# Fitting a helical minibinder to Cas1

A binder for this site on Cas1, the CRISPR-associated endonuclease of Cyanophyceae, must cover aromatic and aliphatic side chains interspersed with charged ones. Burying nonpolar surface is favorable, but stripping water from a charge is costly unless a partner replaces it.

The target sequence: MRFLAEWNFTGRNRQPPLDPINALLSWGYGVLLARVFSAVVMAGLDPYLGFFHANLPYRPNLVLDMMEEFRPLVVDWAVLQLVKAGLLTPEDFEPSPDGTGIWLGSLAKKLFLGELERRFREPLLYPPQSRRLPLSQIVLEQARRLSRCLVSGDLDYEPIELR

The starting 64-residue minibinder: MVTKEQIEEREEKFKSADPDEKGETFIDLLDLYQLNEEKSGPDSPITLLIMKILAEMYAELFGE

All structures and binding effects here are inferred by computation, not observed. Each variant is made from, and compared with, the best design so far, called the incumbent. Residues belong to the binder unless marked as the target's.

Initially, the binder's helix 2 lies against target Trp27 and Trp103, and helix 3 against target Leu33, Ala34 and Phe37.

## Variant 1

Once asparagine is introduced in place of Gln34, alanine in place of Glu37, arginine in place of Lys52 and aspartate in place of Glu64, predicted binding becomes far weaker. Asn34 loses the packing against target Trp103, and Ala37 the hydrogen bonds to target Gln15. Arg52 gains contact with target Phe37 and Tyr48, and Asp64 pairs with target Arg35, but apparently neither compensates for loosening helix 2.

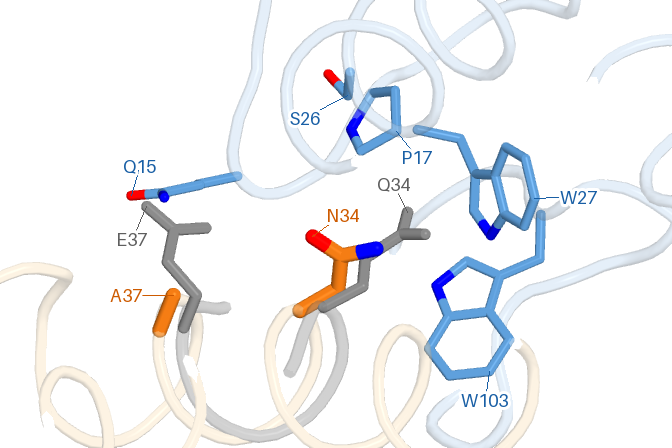
Asn34 and Ala37 near target Gln15, Trp27 and Trp103, with old side chains gray, new ones orange and target residues blue. Throughout, dashed lines are the polar contacts of just the one model drawn; the text follows the consensus of the predictions, so the two can differ.

## Variant 2

Carrying asparagine in place of Gln34 and glutamate in place of Leu35, the binder is predicted to be far weaker than the incumbent. Both original side chains rest against target Trp103 and neither replacement does, while Glu38 loses its hydrogen bond to that ring. Uncovering the tryptophan is a likely cost.

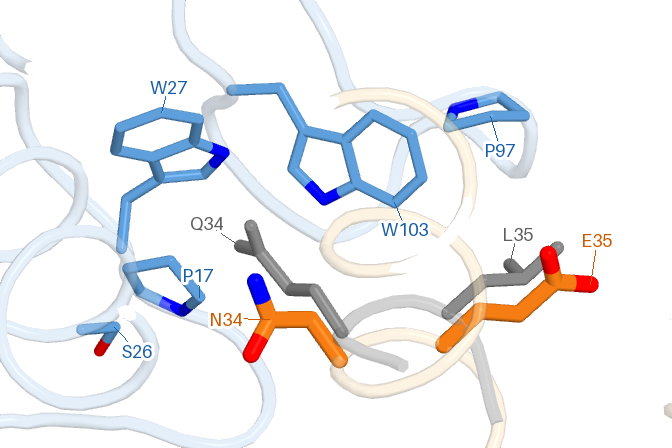
Asn34 and Glu35 with target Trp27, Pro97 and Trp103.

## Variant 3

For the variant with valine in place of Leu30, methionine in place of Leu48, glutamine in place of Ala59 and asparagine in place of Glu64, the modelled interface binds better. Val30 adds contact with target Val31, and flexible Met48 settles against target Tyr48, with a backbone hydrogen bond. Gln59 and Asn64 hydrogen-bond to target Ser38 and Arg35, respectively. Any of these could contribute, and all four substitutions pass into the new incumbent.

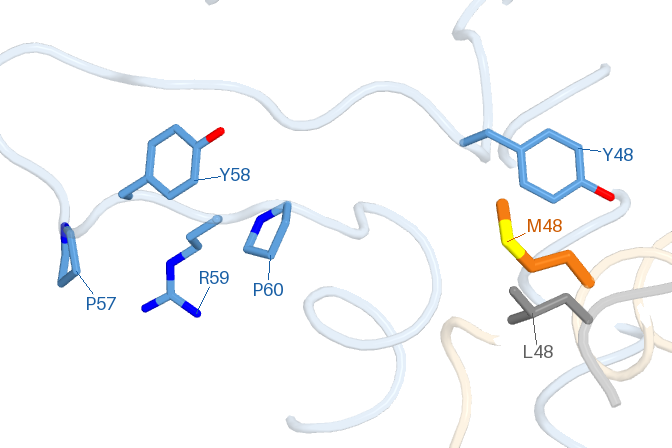
Methionine in place of Leu48, near target Tyr48, Tyr58 and Arg59.

## Variant 4

The predicted outcome of methionine in place of Ile27, glutamate in place of Leu35, glutamine in place of Glu38 and aspartate in place of Tyr58 is no real change in binding. Met27 keeps isoleucine's partners, and Glu35 here still reaches target Trp103, although Gln38 only grazes the target. Asp58 forms a salt bridge with target Arg35 but approaches target Glu117, so attraction and repulsion may cancel. The incumbent stays.

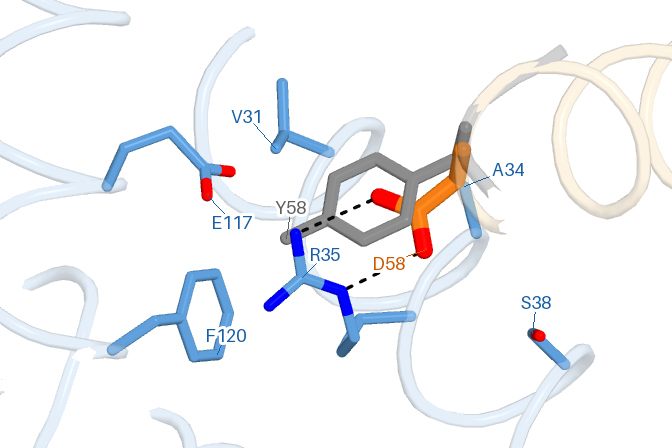
Aspartate in place of Tyr58, near target Ala34, Arg35 and Glu117.

## Variant 5

Once arginine stands in place of Asp31, Tyr58 and Phe62, and aspartate in place of Glu38, the binder is expected to become far weaker. No reliable pose emerges, so only the old contacts offer clues. Asp31 pairs with target Lys109 and Tyr58 hydrogen-bonds to target Arg35; arginines would plausibly repel both partners.

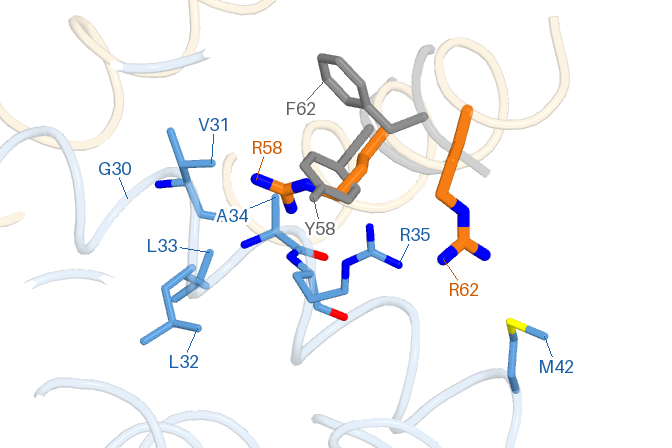
Arg58 and Arg62, superimposed on the earlier design's pose, near target Ala34 and Arg35.

## Variant 6

Carrying tyrosine in place of both Ile27 and Phe62, valine in place of Gln34 and tryptophan in place of Asn64, the binder is computed to be much weaker. Trp64 spreads over the target surface around Met42, and Tyr62 keeps phenylalanine's partners. However, Val34 leaves target Trp103, and target Lys110 loses both its packing with position 27 and its salt bridge with Glu24. These losses may outweigh the added surface.

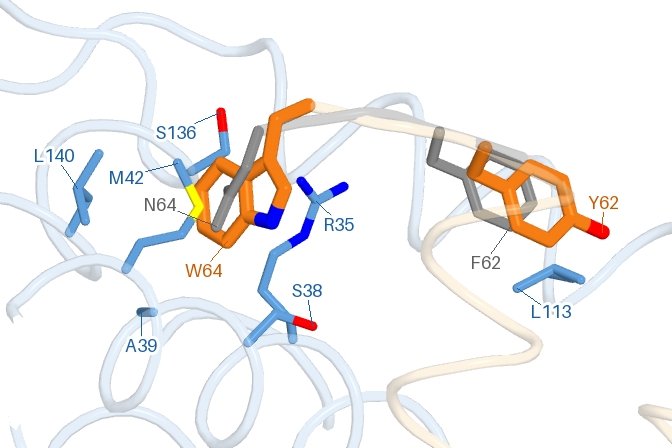
Trp64 and Tyr62 near target Arg35, Met42 and Leu113.

## Variant 7

For the variant with leucine in place of Ile50 and tryptophan in place of Met51, the interface is predicted to bind better. Trp51 keeps methionine's contacts with target Leu33 and Phe37 and extends to target Phe51, Asn61, Val63 and Leu64. The broad indole probably fills this largely nonpolar pocket more completely. Position 50 makes no lasting target contact before or after, though an indirect contribution remains possible. Both substitutions join the incumbent.

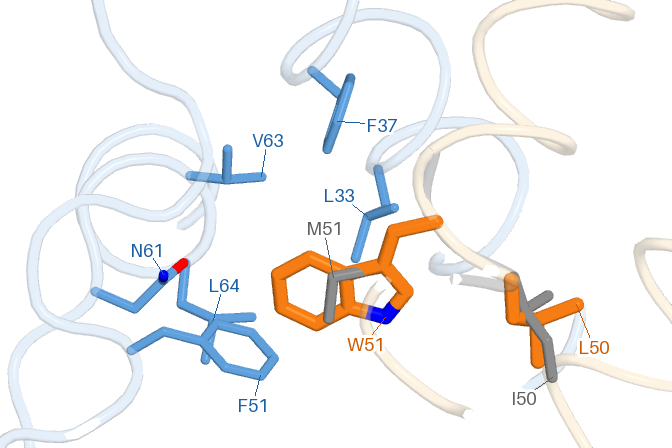
Trp51 and Leu50 with target Leu33, Phe37, Phe51 and Val63.

## Variant 8

The computed outcome of arginine in place of both Trp51 and Lys52 is a loss of binding. Both arginines lie against target Phe37, but position 51 no longer reaches target Phe51, Asn61, Val63 or Leu64. A slender, charged side chain seems a poor substitute for a ring here.

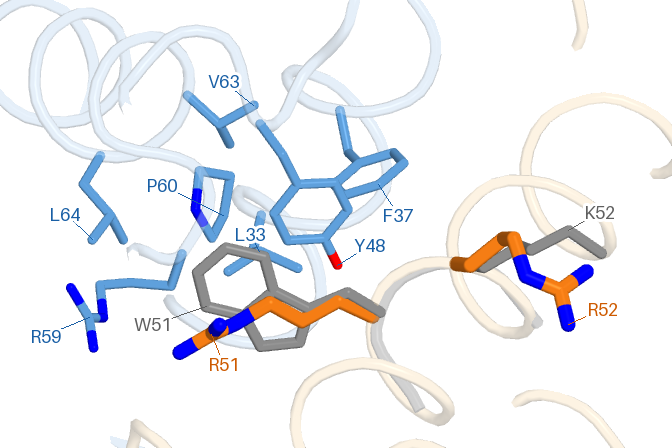
Arg51 and Arg52 near target Leu33, Phe37 and Pro60.

## Variant 9

Once lysine is introduced in place of Met48 and glycine in place of Ala55, predicted binding falls sharply. The variant cannot be placed with confidence. In the incumbent, Met48 lies among target Tyr48, Phe51 and Phe52, and Ala55 meets target Phe37. Lysine may be costly to bury there, while glycine removes a methyl group and tends to destabilize helices.

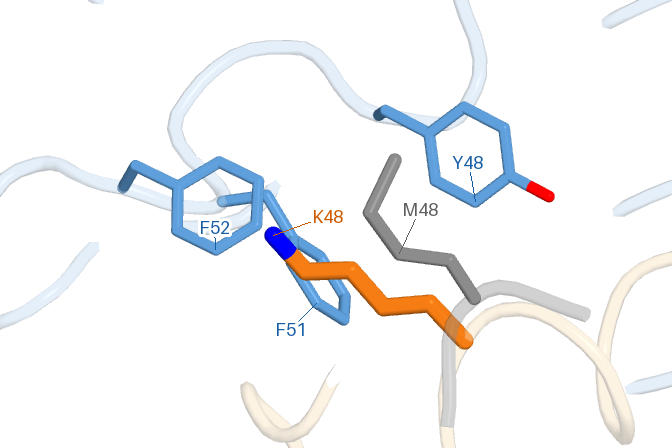
Lysine in place of Met48, superimposed on the earlier design's pose, near target Tyr48, Phe51 and Phe52.

## Variant 10

Carrying lysine in place of Thr47, isoleucine in place of Leu49, glycine in place of Ala55 and valine in place of Phe62, the binder is expected to be far weaker. Lys47 gives up target Phe51, Gly55 only brushes target Phe37, and Val62 falls short of target Leu113. Position 49 has no stable partner either way. Thinner packing along helix 3 is the likely explanation.

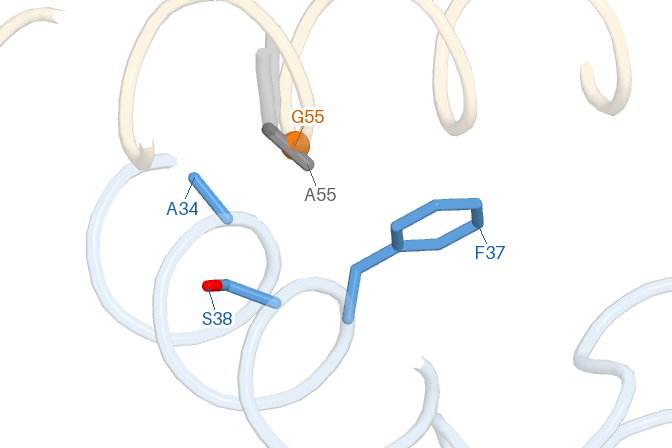
Glycine in place of Ala55, near target Ala34, Phe37 and Ser38.

## Variant 11

For the variant with phenylalanine in place of Val30 and leucine in place of Lys39, the modelled interface binds far worse. The binder adopts a different pose, with position 30 moving from target Trp27 and Val31 to target Tyr29, Leu33, Leu64 and Met67. The ring may be too bulky for valine's space. Leu39 also forfeits the salt bridge to target Asp98.

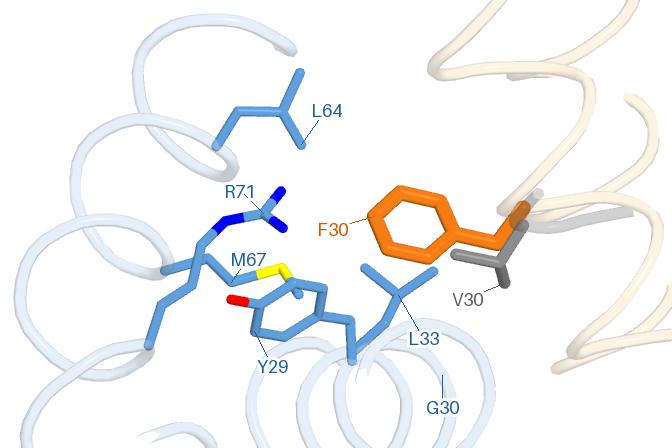
Phenylalanine in place of Val30, with the old binder superimposed on the new pose, near target Tyr29, Leu33 and Met67.

## Variant 12

The predicted outcome of glutamine in place of Asp31, leucine in place of Glu38, glutamate in place of Gln59 and arginine in place of Asn64 is a large loss of binding. The pose is uncertain. Since Gln59 and Asn64 hardly touch the target in this incumbent, suspicion falls on removing Asp31, which bonds to target Trp27 and Lys109, and Glu38, which hydrogen-bonds to target Trp103.

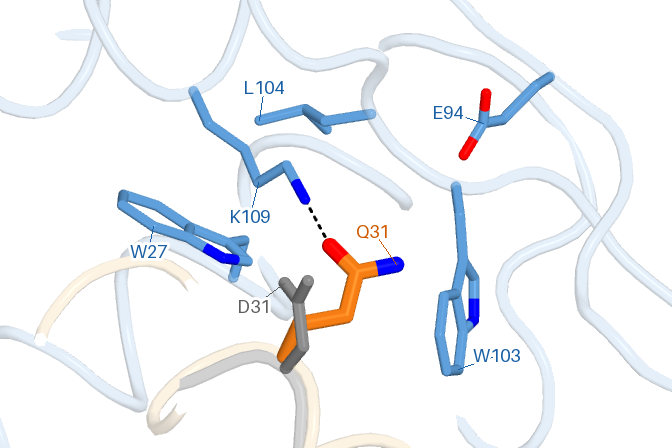
Glutamine in place of Asp31, near target Trp27, Trp103 and Lys109.

## Variant 13

Once phenylalanine stands in place of Tyr33, asparagine in place of Gln34, serine in place of Glu37 and valine in place of Phe62, computed binding becomes much weaker. Phe33 trades target Tyr29 for target Leu33. The other replacements are shorter and seem to lack reach: Asn34 loses target Trp103, Ser37 the salt bridge to target Arg14, and Val62 target Leu113.

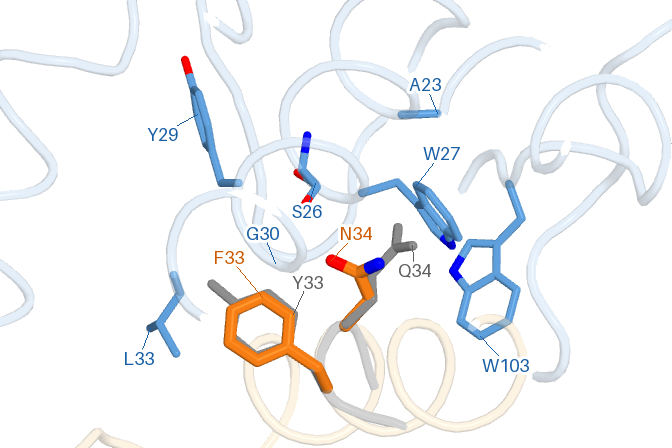
Phe33 and Asn34 near target Trp27, Tyr29, Leu33 and Trp103.

## Variant 14

Carrying isoleucine in place of Val30 and methionine in place of Trp51, the binder is predicted to be weaker. Ile30 keeps valine's contacts and adds target Gly30, whereas Met51 withdraws from target Phe51, Asn61, Val63 and Leu64. Leu50 is still present, which strengthens the case for tryptophan, although an effect of Ile30 cannot be excluded.

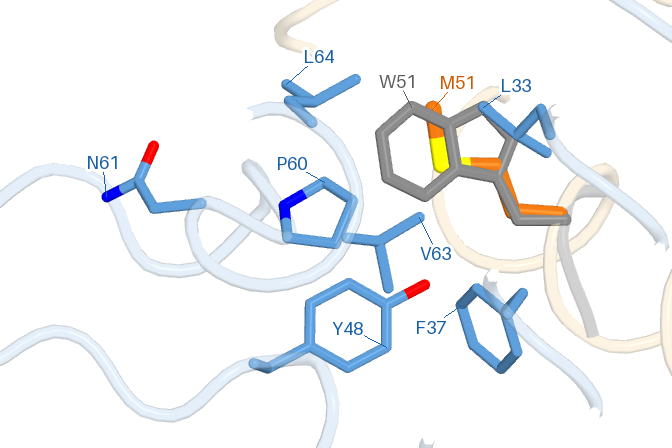
Methionine in place of Trp51, near target Leu33, Phe37, Val63 and Leu64.

## Variant 15

For the variant with arginine in place of Glu38, valine in place of Lys39, lysine in place of Ser44 and leucine in place of Met48, the interface is expected to bind far worse. There is no dependable pose to explain why. Arg38 might repel target Arg14, and valine cannot reproduce lysine's salt bridge with target Asp98.

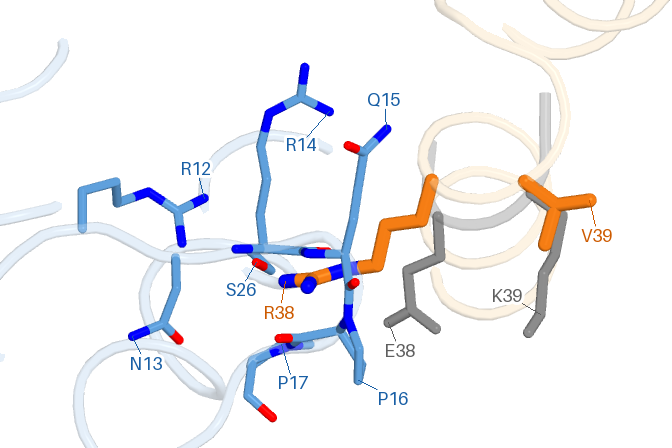
Arg38 and Val39, superimposed on the earlier design's pose, near target Arg14, Gln15 and Pro16.

## Variant 16

The modelled outcome of leucine in place of Tyr33 and aspartate in place of Glu37 is a loss of binding. The tyrosine covers target Tyr29 and Gly30, whereas leucine only skims the glycine. Asp37 keeps its charge but loses the salt bridge to target Arg14, perhaps because it is one methylene shorter.

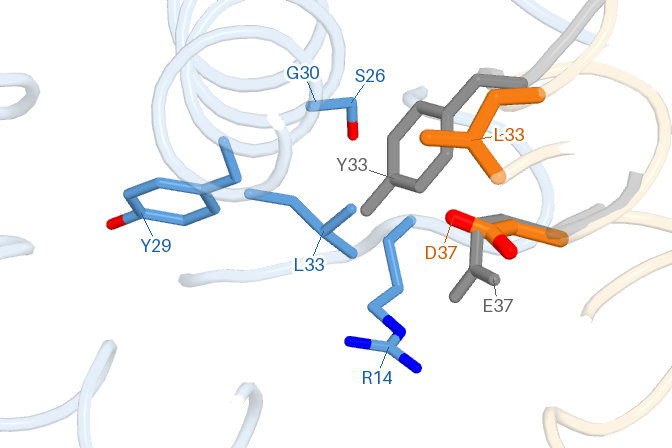
Binder Leu33 and Asp37 near target Arg14, Tyr29 and Gly30.

## Variant 17

Once threonine is introduced in place of Tyr33, valine in place of Thr47 and leucine in place of both Gln34 and Trp51, predicted binding weakens greatly. Leu34 retains target Ser26 and Trp103, so the damage more likely lies elsewhere. Thr33 and Val47 disengage, and Leu51 misses target Phe51, Asn61, Val63 and Leu64, as methionine and arginine do.

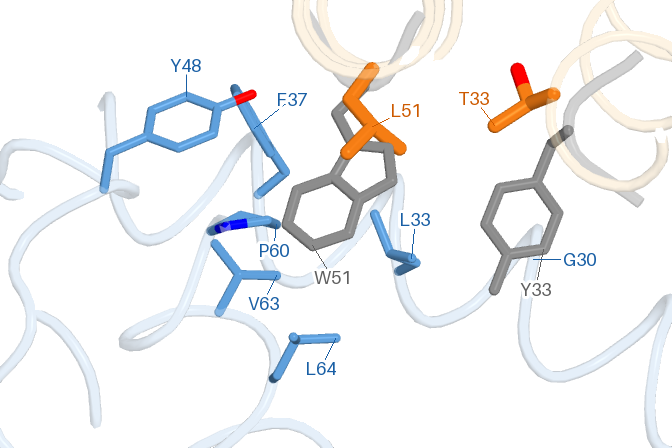
Leu51 and Thr33 near target Gly30, Leu33 and Phe37.

## Variant 18

Carrying aspartate in place of Glu24, tyrosine in place of Asp43, glutamate in place of Met48 and asparagine in place of Phe62, the binder is computed to be far weaker. Asp24 preserves the salt bridge to target Lys110, but Tyr43 loses the one to target Arg59. Glu48 leaves target Phe51 and Phe52, and Asn62 leaves target Leu113, suggesting that these polar groups suit nonpolar patches poorly.

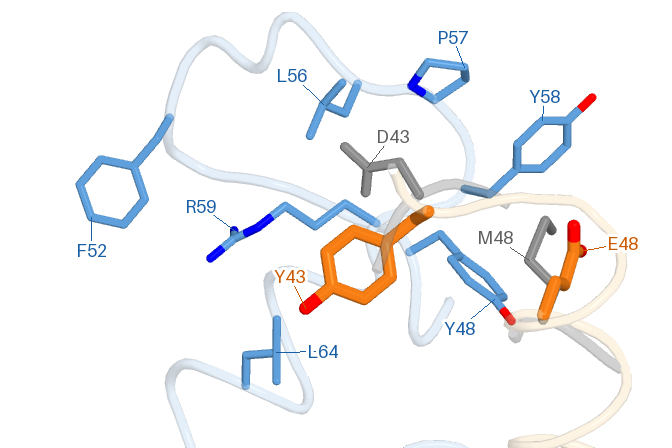
Tyr43 and Glu48 near target Tyr48, Phe52 and Arg59.

## What this target wants from a binder

The best design is variant 7, which carries Val30, Met48, Leu50, Trp51, Gln59 and Asn64. It is predicted to bind far better than the starting design, and its interface is modelled with confidence.

Its sequence: MVTKEQIEEREEKFKSADPDEKGETFIDLVDLYQLNEEKSGPDSPITMLLWKILAEMYQELFGN

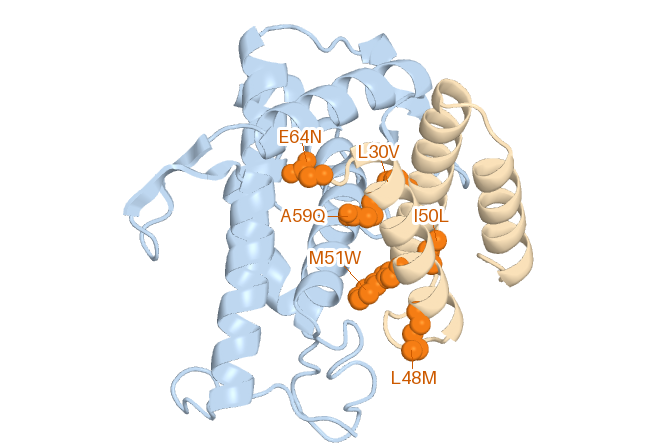
The whole final complex, with the target pale blue, the binder pale orange and side chains that differ from the start as orange spheres.

Because the substitutions come in groups, preferences at single positions remain inferences. On helix 3, the predictions favor generous nonpolar packing: tryptophan at 51 in the pocket lined by target Leu33, Phe37 and Val63, methionine at 48 among the target's aromatic rings, alanine at 55, and phenylalanine at 62 against target Leu113. Position 58 appears more tolerant, with either tyrosine or aspartate engaging target Arg35.

On helix 2, they favor nonpolar side chains at 26 and 27, a compact aliphatic one at 30, tyrosine at 33, and glutamine at 34 against target Trp103. Around this core, they favor matched charges, with Glu24, Asp31, Glu37 and Asp43 facing target Lys110, Lys109, Arg14 and Arg59, respectively, and Lys39 facing target Asp98.

The predictions argue against a bulky ring at 30, charge at 48 or 51, glycine at 55, removal of the acid at 31, and shorter side chains at 33, 34, 37 or 62.